# Side-chain replacements in a minibinder against an Imm33-like domain-containing protein

The starting design was a helical minibinder of 93 residues, lying against a bacterial Imm33-like domain-containing protein mainly through its second, fourth and fifth helices. All structures and binding effects described here were computed, not measured.

Target sequence: MDLTNKIEITQREVCADYGAIYCPSPFENIIGISAQVKKGEEPIHGLRHPLSEGTNGWYVWAGEYSEDPDFFKPIHTEHIMDLYPSILKFLGLPPGWRFLKAHGYEDVWYDGELLKV

Starting binder sequence: RKLGMTPEEIAEEHVKKPPYVDKKLLRRDKKRRLKIQKEIFGTPEAVDEFVEKYKDMSWEERRAIAEELGKKYGFPKNDVLTLFVFLEKRAQQ

Computed backbone of the complex, before any changes:
């Protein structure tokens, strides 16, 4: 089975488990990610805003959120496979959905305020 | 995505300023976490006592306590669990 197909199957399973529709995150689109994720800090949060040109709406960070204007760095989604595989399964969740991941704990929930941006 | 540029360079080319992000939502999340902490525990000493017990709990126990406190104080279970994760990380510094 192709790696891309395995990723989609896993993402669809997460969506089904939490009652969300599947909404792909095209690999060429941009995701915002904080440096603390690369450093391996926890917890890892993700949230998805409505899609806009060139972005799949995802913002992912680790630990505390910072108001530093450079806190989120852009990266193409395709690099998540190699750099952050543990969160890849969540990236099929639709706009309005969020996740939190820490050692021994993960959860996914809907937050309609994300759609009001 | 091989246009002779790194992935980060390509991304910056397509985004005119920092990537779009509604920082008001993120500030709301932090403010809400601090509010939950104050209403449930009240004092830093109460937080420290909770964290000492929390580190020995199973995840089933952690989820149950978050649900109970969420019902008691009027907060979603996931907001309380998120607070607990941040409190545990702080205590391990």
């Amino acid at each position: 089975m192709d790696l891309t197909n395995k990723i989609e199957i896993t993402q669809r399973e997460v969506c089904a488990d939490y009652g969300a529709i599947y909404c792909p995150s095209p690999f060429e689109n941009i995701i915002g990610i904080s440096a603390q994720v690369k450093k391996g800090e926890e917890p890892i949060h993700g949230l998805r805003h409505p899609l806009s040109e060139g972005t799949n709406g995802w913002y992912v960070w680790a630990g505390e959120y910072s108001e530093d204007p450079d806190f989120f760095k852009p990266i193409h989604t395709e690099h998540i496979m190699d750099l952050y595989p543990s969160i890849l399964k969540f990236l099929g969740l639709p706009p309005g959905w969020r996740f939190l991941k820490a050692h021994g704990y993960e959860d996914v929930w809907y937050d309609g305020e994300l759609l009001k941006v | 995505r091989k246009l002779g540029m790194t992935p980060e360079e390509i991304a910056e080319e397509h985004v005119k300023k920092p990537p779009y992000v509604d920082k008001k939502l993120l500030r709301r999340d932090k403010k809400r976490r601090l509010k939950i902490q104050k209403e449930i525990f009240g004092t830093p000493e109460a937080v420290d006592e909770f964290v000492e017990k929390y580190k020995d709990m199973s995840w089933e126990e952690r989820r149950a306590i978050a649900e109970e406190l969420g019902k008691k104080y009027g907060f979603p279970k996931n907001d309380v669990l998120t607070l607990f994760v941040f409190l545990e990380k702080r205590a391990q510094q």

On binder helix 2, L26 rested against the target's W61, Y65 and F72, while R27, R28, D29 and R33 formed salt bridges. Helix 4 leaned on target Y105, and helix 5 reached from there to the loop around target P43. Each round altered the template, meaning the best design up to that point.

## Round 1: R27Y, R28H and R33E

The predicted effect of R to Y at position 27, R to H at position 28 and R to E at position 33 was to weaken binding. These helix 2 arginines had paired with target E67, D111 and E64, respectively. The variant could not be placed reliably, so lost charge complementarity was only a plausible explanation. The template stayed.

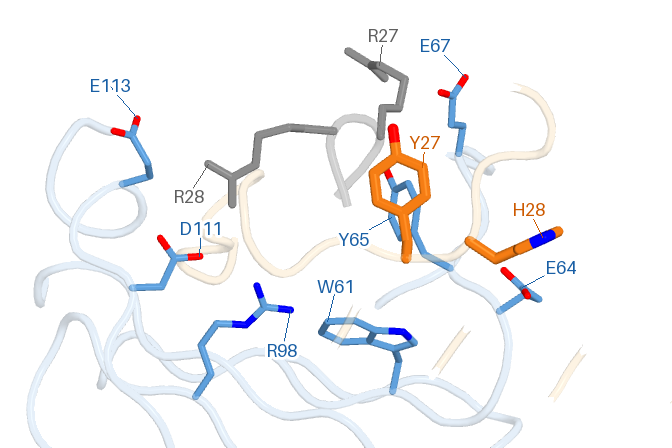
R27Y and R28H laid onto the earlier pose near target E67, R98 and D111, with old side chains gray, new ones orange and target residues blue. In every panel, a dashed line is a polar contact in that particular model; some don't hold up in repeat predictions, and the text doesn't count them.

## Round 2: Y20K, D22S and D29M

The mutant with Y to K at position 20, D to S at position 22 and D to M at position 29 was expected to bind less avidly than the template, and was dropped. In helix 2, Y20 had made a backbone hydrogen bond to target Y59, D22 had touched target V117, and D29 had paired with target R98. Methionine cannot form that salt bridge, but the new pose was too uncertain to establish a cause.

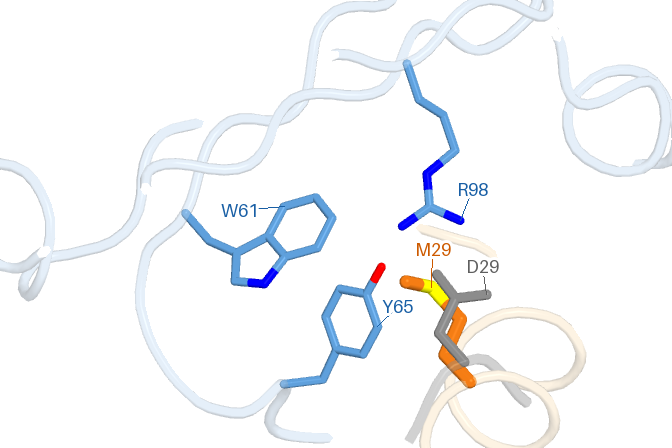
D29M beside target W61, Y65 and R98.

## Round 3: E8M

With E to M at position 8 applied, predicted binding was greatly enhanced. The helix 1 glutamate had only grazed target P74, whereas methionine lay against the target's strand residues I30 and H76, which probably suited a flexible, nonpolar chain.

The binder also shifted. Its A11, E12 and V15 gained contacts with target G54, I30 and I31, respectively, while its Y20 lost the hydrogen bond and its V21 left target Y59 and F72. This variant became the template.

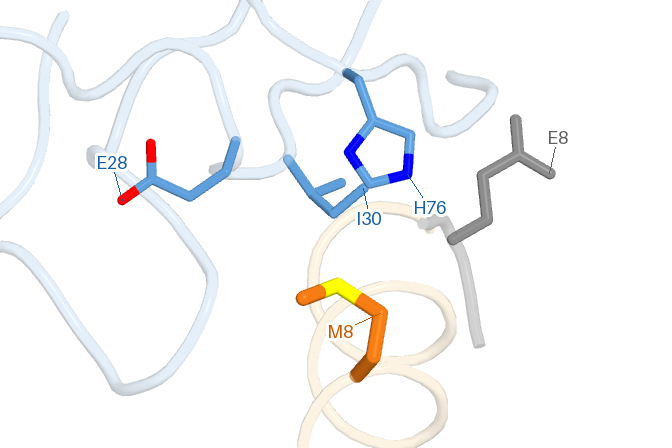
E8M near target I30 and H76, with the old binder laid onto the new pose.

## Round 4: D22V and L81I

Much tighter binding was computed for D to V at position 22 with L to I at position 81. In helix 2, valine gave up the aspartate's hydrogen bond to target H49, stayed against target L47 and H49, and added target Y59. In helix 5, isoleucine kept the contact with target Y105 and also reached target L100. Broader nonpolar packing was the likely benefit, although neither replacement was tested alone. Both were carried forward.

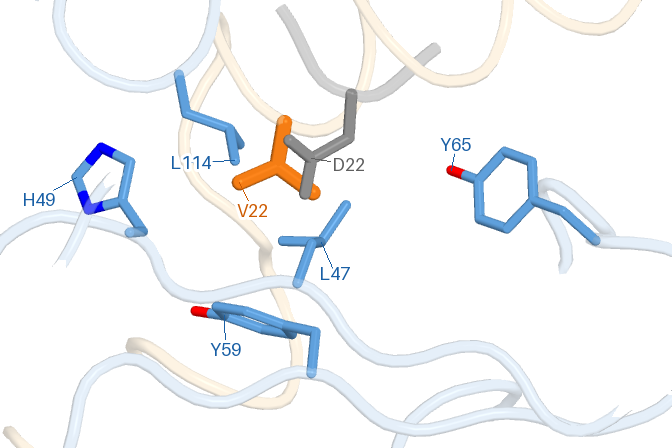
D22V among target L47, H49 and Y59.

## Round 5: P19Y, R63W and T82Q

What P to Y at position 19, R to W at position 63 and T to Q at position 82 did to modelled binding was weaken it sharply. The binder's loop proline had touched target H49 and Y59, and tyrosine kept only the former. In helix 5, glutamine lost the threonine's contact with target H45. The helix 4 tryptophan added a hydrogen bond to the backbone of target H103, apparently too little to compensate. None was kept.

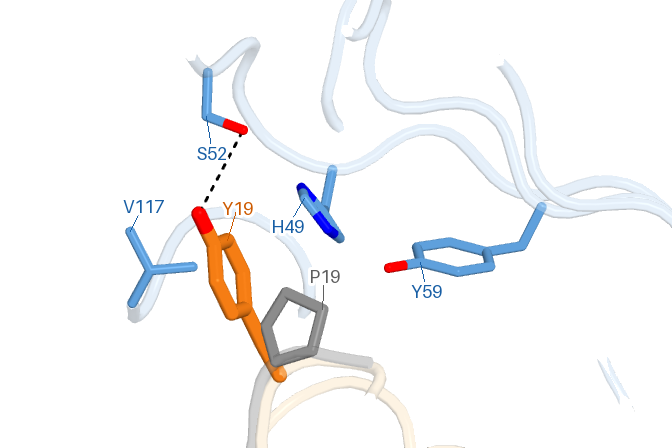
P19Y near target H49 and Y59.

## Round 6: W59D, N78R and F86L

The mutant carrying W to D at position 59, N to R at position 78 and F to L at position 86 was predicted to bind more avidly, and became the template. In helix 4, aspartate exchanged the tryptophan's broad contact with target residues A102 through Y105 for a narrower, hydrogen-bonded one with target H103. Binder R62 and R63 gained hydrogen bonds to that same residue.

In helix 5, R78 replaced the asparagine's hydrogen bonds to target Y105 and D107 with a salt bridge to the latter, and stayed against target W109. Binder L86 preserved the phenylalanine's contacts. Better polar pairing may have explained the gain, but the three effects could not be separated.

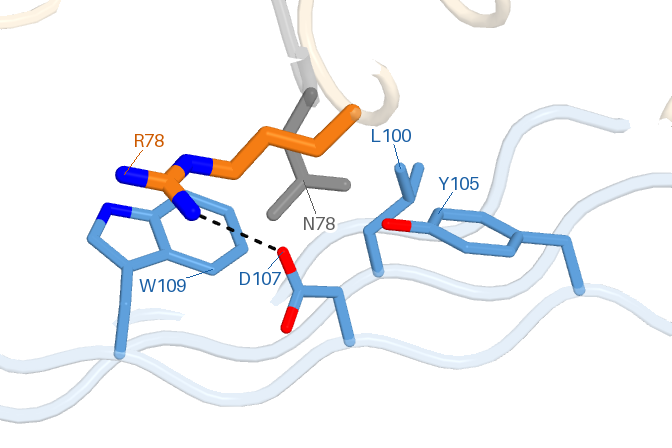
N78R beside target Y105, D107 and W109.

## Round 7: R78L

With R to L at position 78 applied, predicted binding was greatly reduced. Leucine still touched target D107 and W109 but could not form the salt bridge, and binder R63 lost its hold on target H103 and G104. A purely nonpolar group was probably a poor neighbor for the target's carboxylate, which both asparagine and arginine had engaged. The arginine was retained.

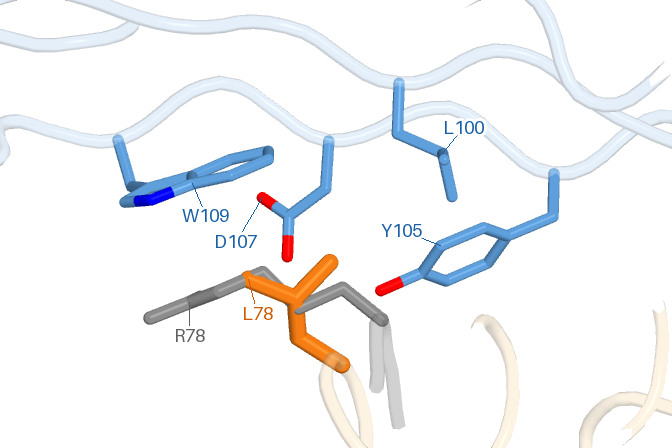
R78L beside target D107 and W109.

## Round 8: P7Q, R27K and R28M

Essentially unaltered binding was computed for P to Q at position 7, R to K at position 27 and R to M at position 28. Glutamine lost the helix 1 contact with target E53, while lysine preserved the salt bridge to target E67. Methionine removed both an attraction to target D111 and a repulsion from target R98, changes that may have cancelled. The template stood.

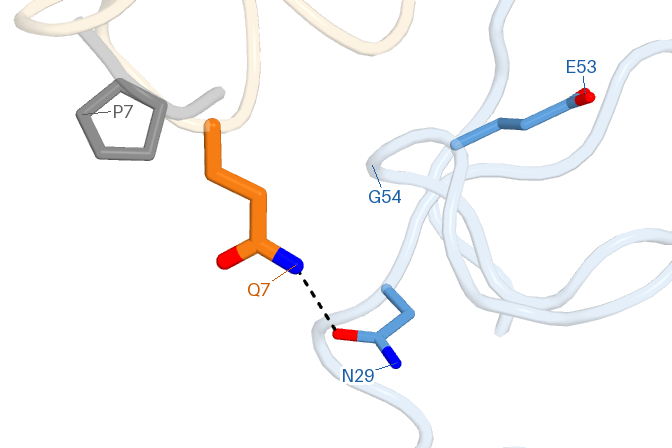
P7Q near target N29, E53 and G54.

## Round 9: V15S, R63H and K77Y

Together, V to S at position 15, R to H at position 63 and K to Y at position 77 weakened modelled binding, and were set aside. The helix 1 valine had nestled among target I31, G32, F72, K73 and P74, whereas serine reached only the last. Histidine kept most of the arginine's contacts, and tyrosine lay on target Y105 as lysine had. Loss of the valine's nonpolar packing was therefore the likeliest cause, though it was not isolated.

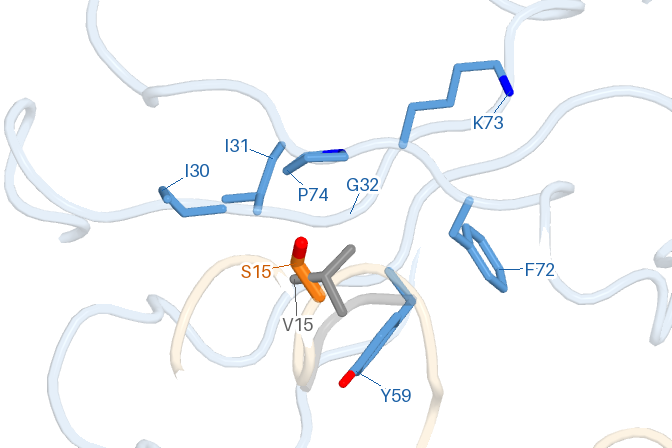
V15S among target I31, G32, F72, K73 and P74.

## Round 10: A11G, R62K and R63Q

The mutant with A to G at position 11, R to K at position 62 and R to Q at position 63 was expected to bind much as the template did. Glycine loosened the helix 1 contact with target I30, G54 and T55. In helix 4, lysine touched target H103 without the former hydrogen bond, while glutamine kept the bond to that residue's backbone. A new hydrogen bond from binder T82 to target H45 may have offset the losses. The template was unchanged.

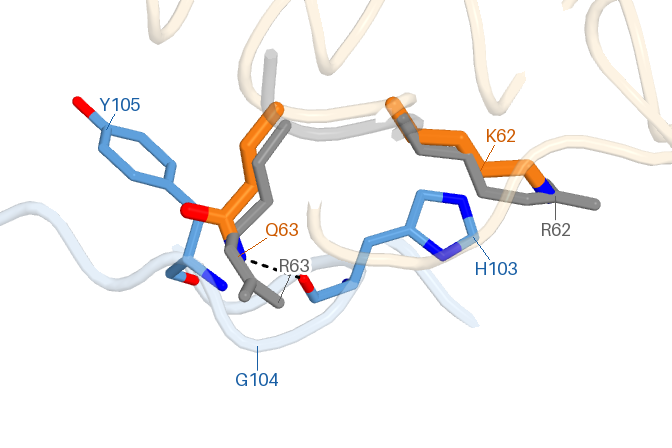
R63Q and R62K beside target H103, G104 and Y105.

## Round 11: H14L, R62H and R78L

With H to L at position 14, R to H at position 62 and R to L at position 78 applied, predicted binding fell steeply. Binder L14, in helix 1, retained the backbone hydrogen bond to target Y59, but binder H62 let go of target H103, and the salt bridge to target D107 vanished. The replacement at position 78 had been very costly alone and could account for much of the decline. The variant was discarded.

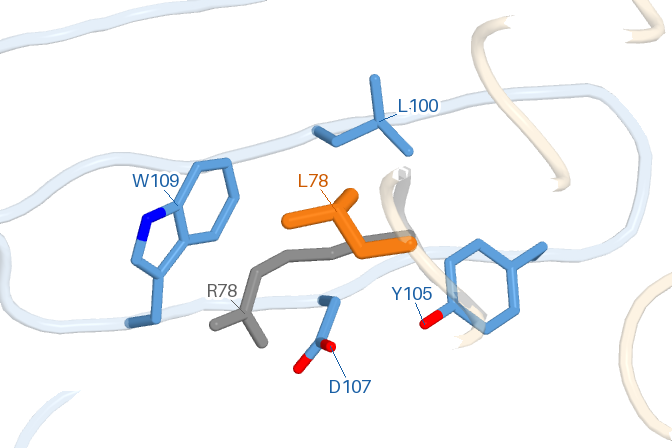
R78L with target L100, D107 and W109.

## Round 12: A11T

Little change in binding was computed for A to T at position 11. Threonine kept the alanine's contacts with target I30 and G54 but not with target T55. Considered alongside the earlier glycine, this suggested a site that accepted several small side chains. Alanine stayed in the template.

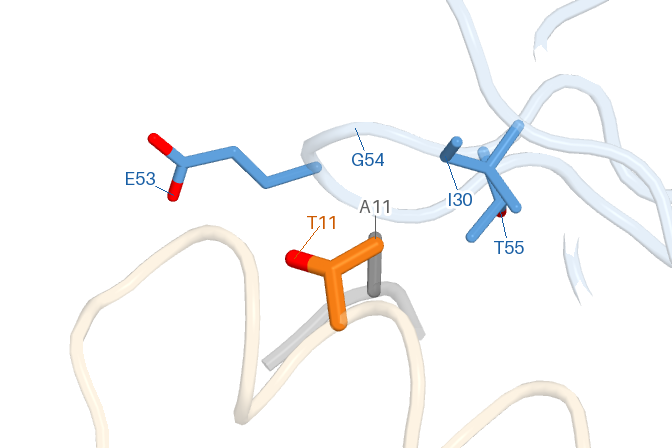
A11T near target I30, G54 and T55.

## Round 13: V21L, D29N and I81M

The modelled effect of V to L at position 21, D to N at position 29 and I to M at position 81 was to weaken binding. Leucine extended the helix 2 contact from target L114 to target K116 and V117, and methionine remained on target Y105. The neutral asparagine, however, lost the salt bridge to target R98. That was a plausible cause, although binder L26 and R63 also shed contacts. None was adopted.

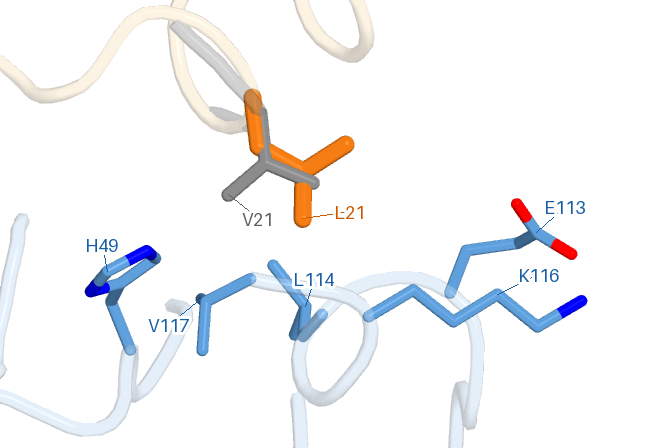
V21L near target L114, K116 and V117.

## Round 14: M8Y

The mutant with M to Y at position 8 was predicted to bind about as well as the template. Tyrosine covered the same target residues, I30 and H76, suggesting that this site favored a large, uncharged side chain without requiring a particular shape. Methionine was kept.

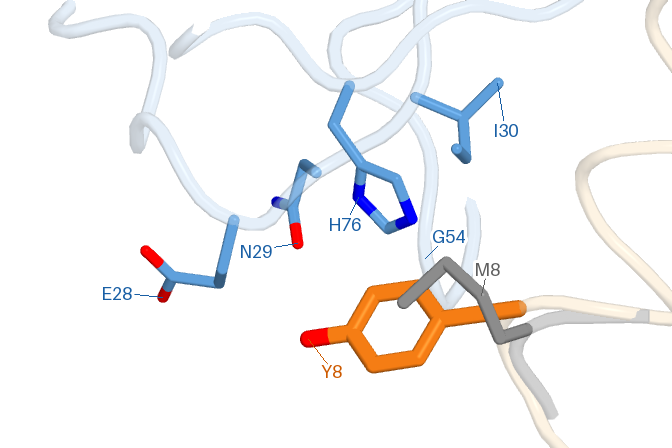
M8Y beside target I30 and H76.

## Round 15: L86N

With L to N at position 86 applied, predicted binding was roughly maintained. Leucine had touched the target's loop residues P43, G63 and E64, while asparagine reached only the last. The lost packing apparently contributed little, and the template remained as it was.

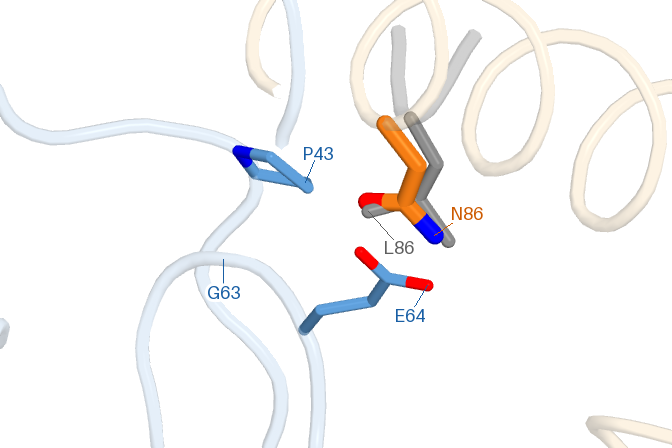
L86N near target P43, G63 and E64.

## Round 16: L26D

Nearly unaltered binding was computed for L to D at position 26. Leucine had lain against target L47, W61 and Y65, and aspartate kept only the tyrosine. Placing a charge by such a nonpolar patch would usually be costly. New contacts, including a hydrogen bond from binder K30 to the backbone of target Y65, may have compensated, but did not fully explain the tolerance. Leucine stayed.

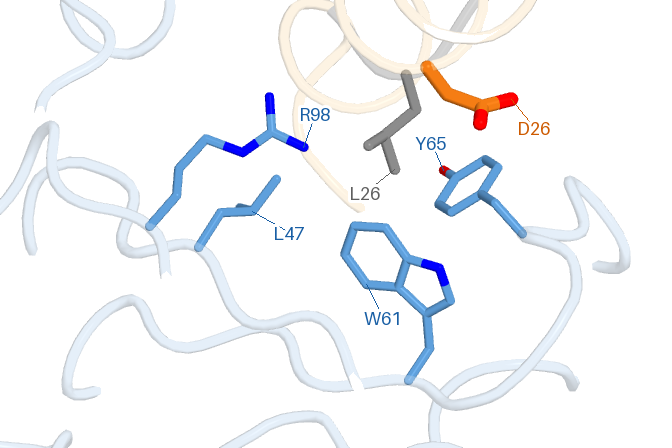
L26D among target L47, W61, Y65 and R98.

## Round 17: R78K

What R to K at position 78 did to predicted binding was leave it about the same. Lysine lay against target D107 and W109 without a distinct salt bridge. Leucine had touched the same pair and fared far worse, so a charged or polar tip near the carboxylate seemed to matter more than the bridge itself. The template kept its arginine.

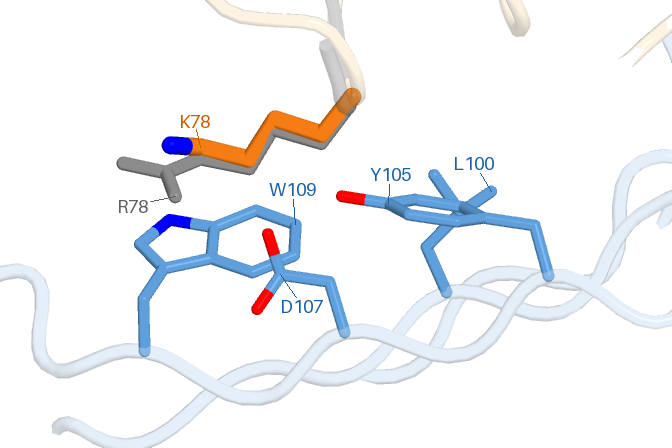
R78K beside target D107 and W109.

## The resulting design

The best design was the template from round 6, predicted to bind far more tightly than the start. It carried M8, V22, D59, R78, I81 and L86.

Final binder sequence: RKLGMTPMEIAEEHVKKPPYVVKKLLRRDKKRRLKIQKEIFGTPEAVDEFVEKYKDMSDEERRAIAEELGKKYGFPKRDVITLFVLLEKRAQQ

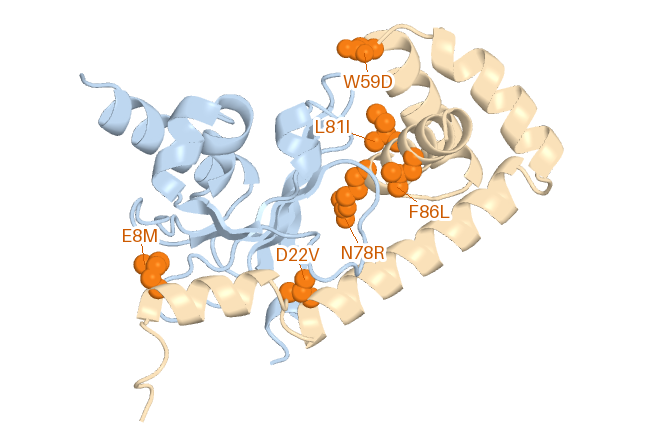
The whole final complex, with the target pale blue, the binder pale orange and side chains that differ from the start as orange spheres.

## What the target wanted from a binder

The clearest preferences came from single replacements. At binder position 8, the predictions favored methionine or tyrosine over glutamate against target I30 and H76. At position 78, they favored arginine or lysine beside target D107 and W109, and strongly disfavored leucine.

Combined replacements pointed, less certainly, to nonpolar side chains at binder positions 15, 22 and 81, proline at 19, and aspartate at 29 opposite target R98. They also suggested hydrogen-bonding groups on helix 4 facing target H103. Binder positions 7, 11, 26, 28 and 86 tolerated at least some change.

Overall, the predictions favored keeping the target's nonpolar strand residues covered and its D107 and R98 close to opposite charges. They argued against giving up those pairings or removing the arginines at binder positions 27, 28 and 33 all at once.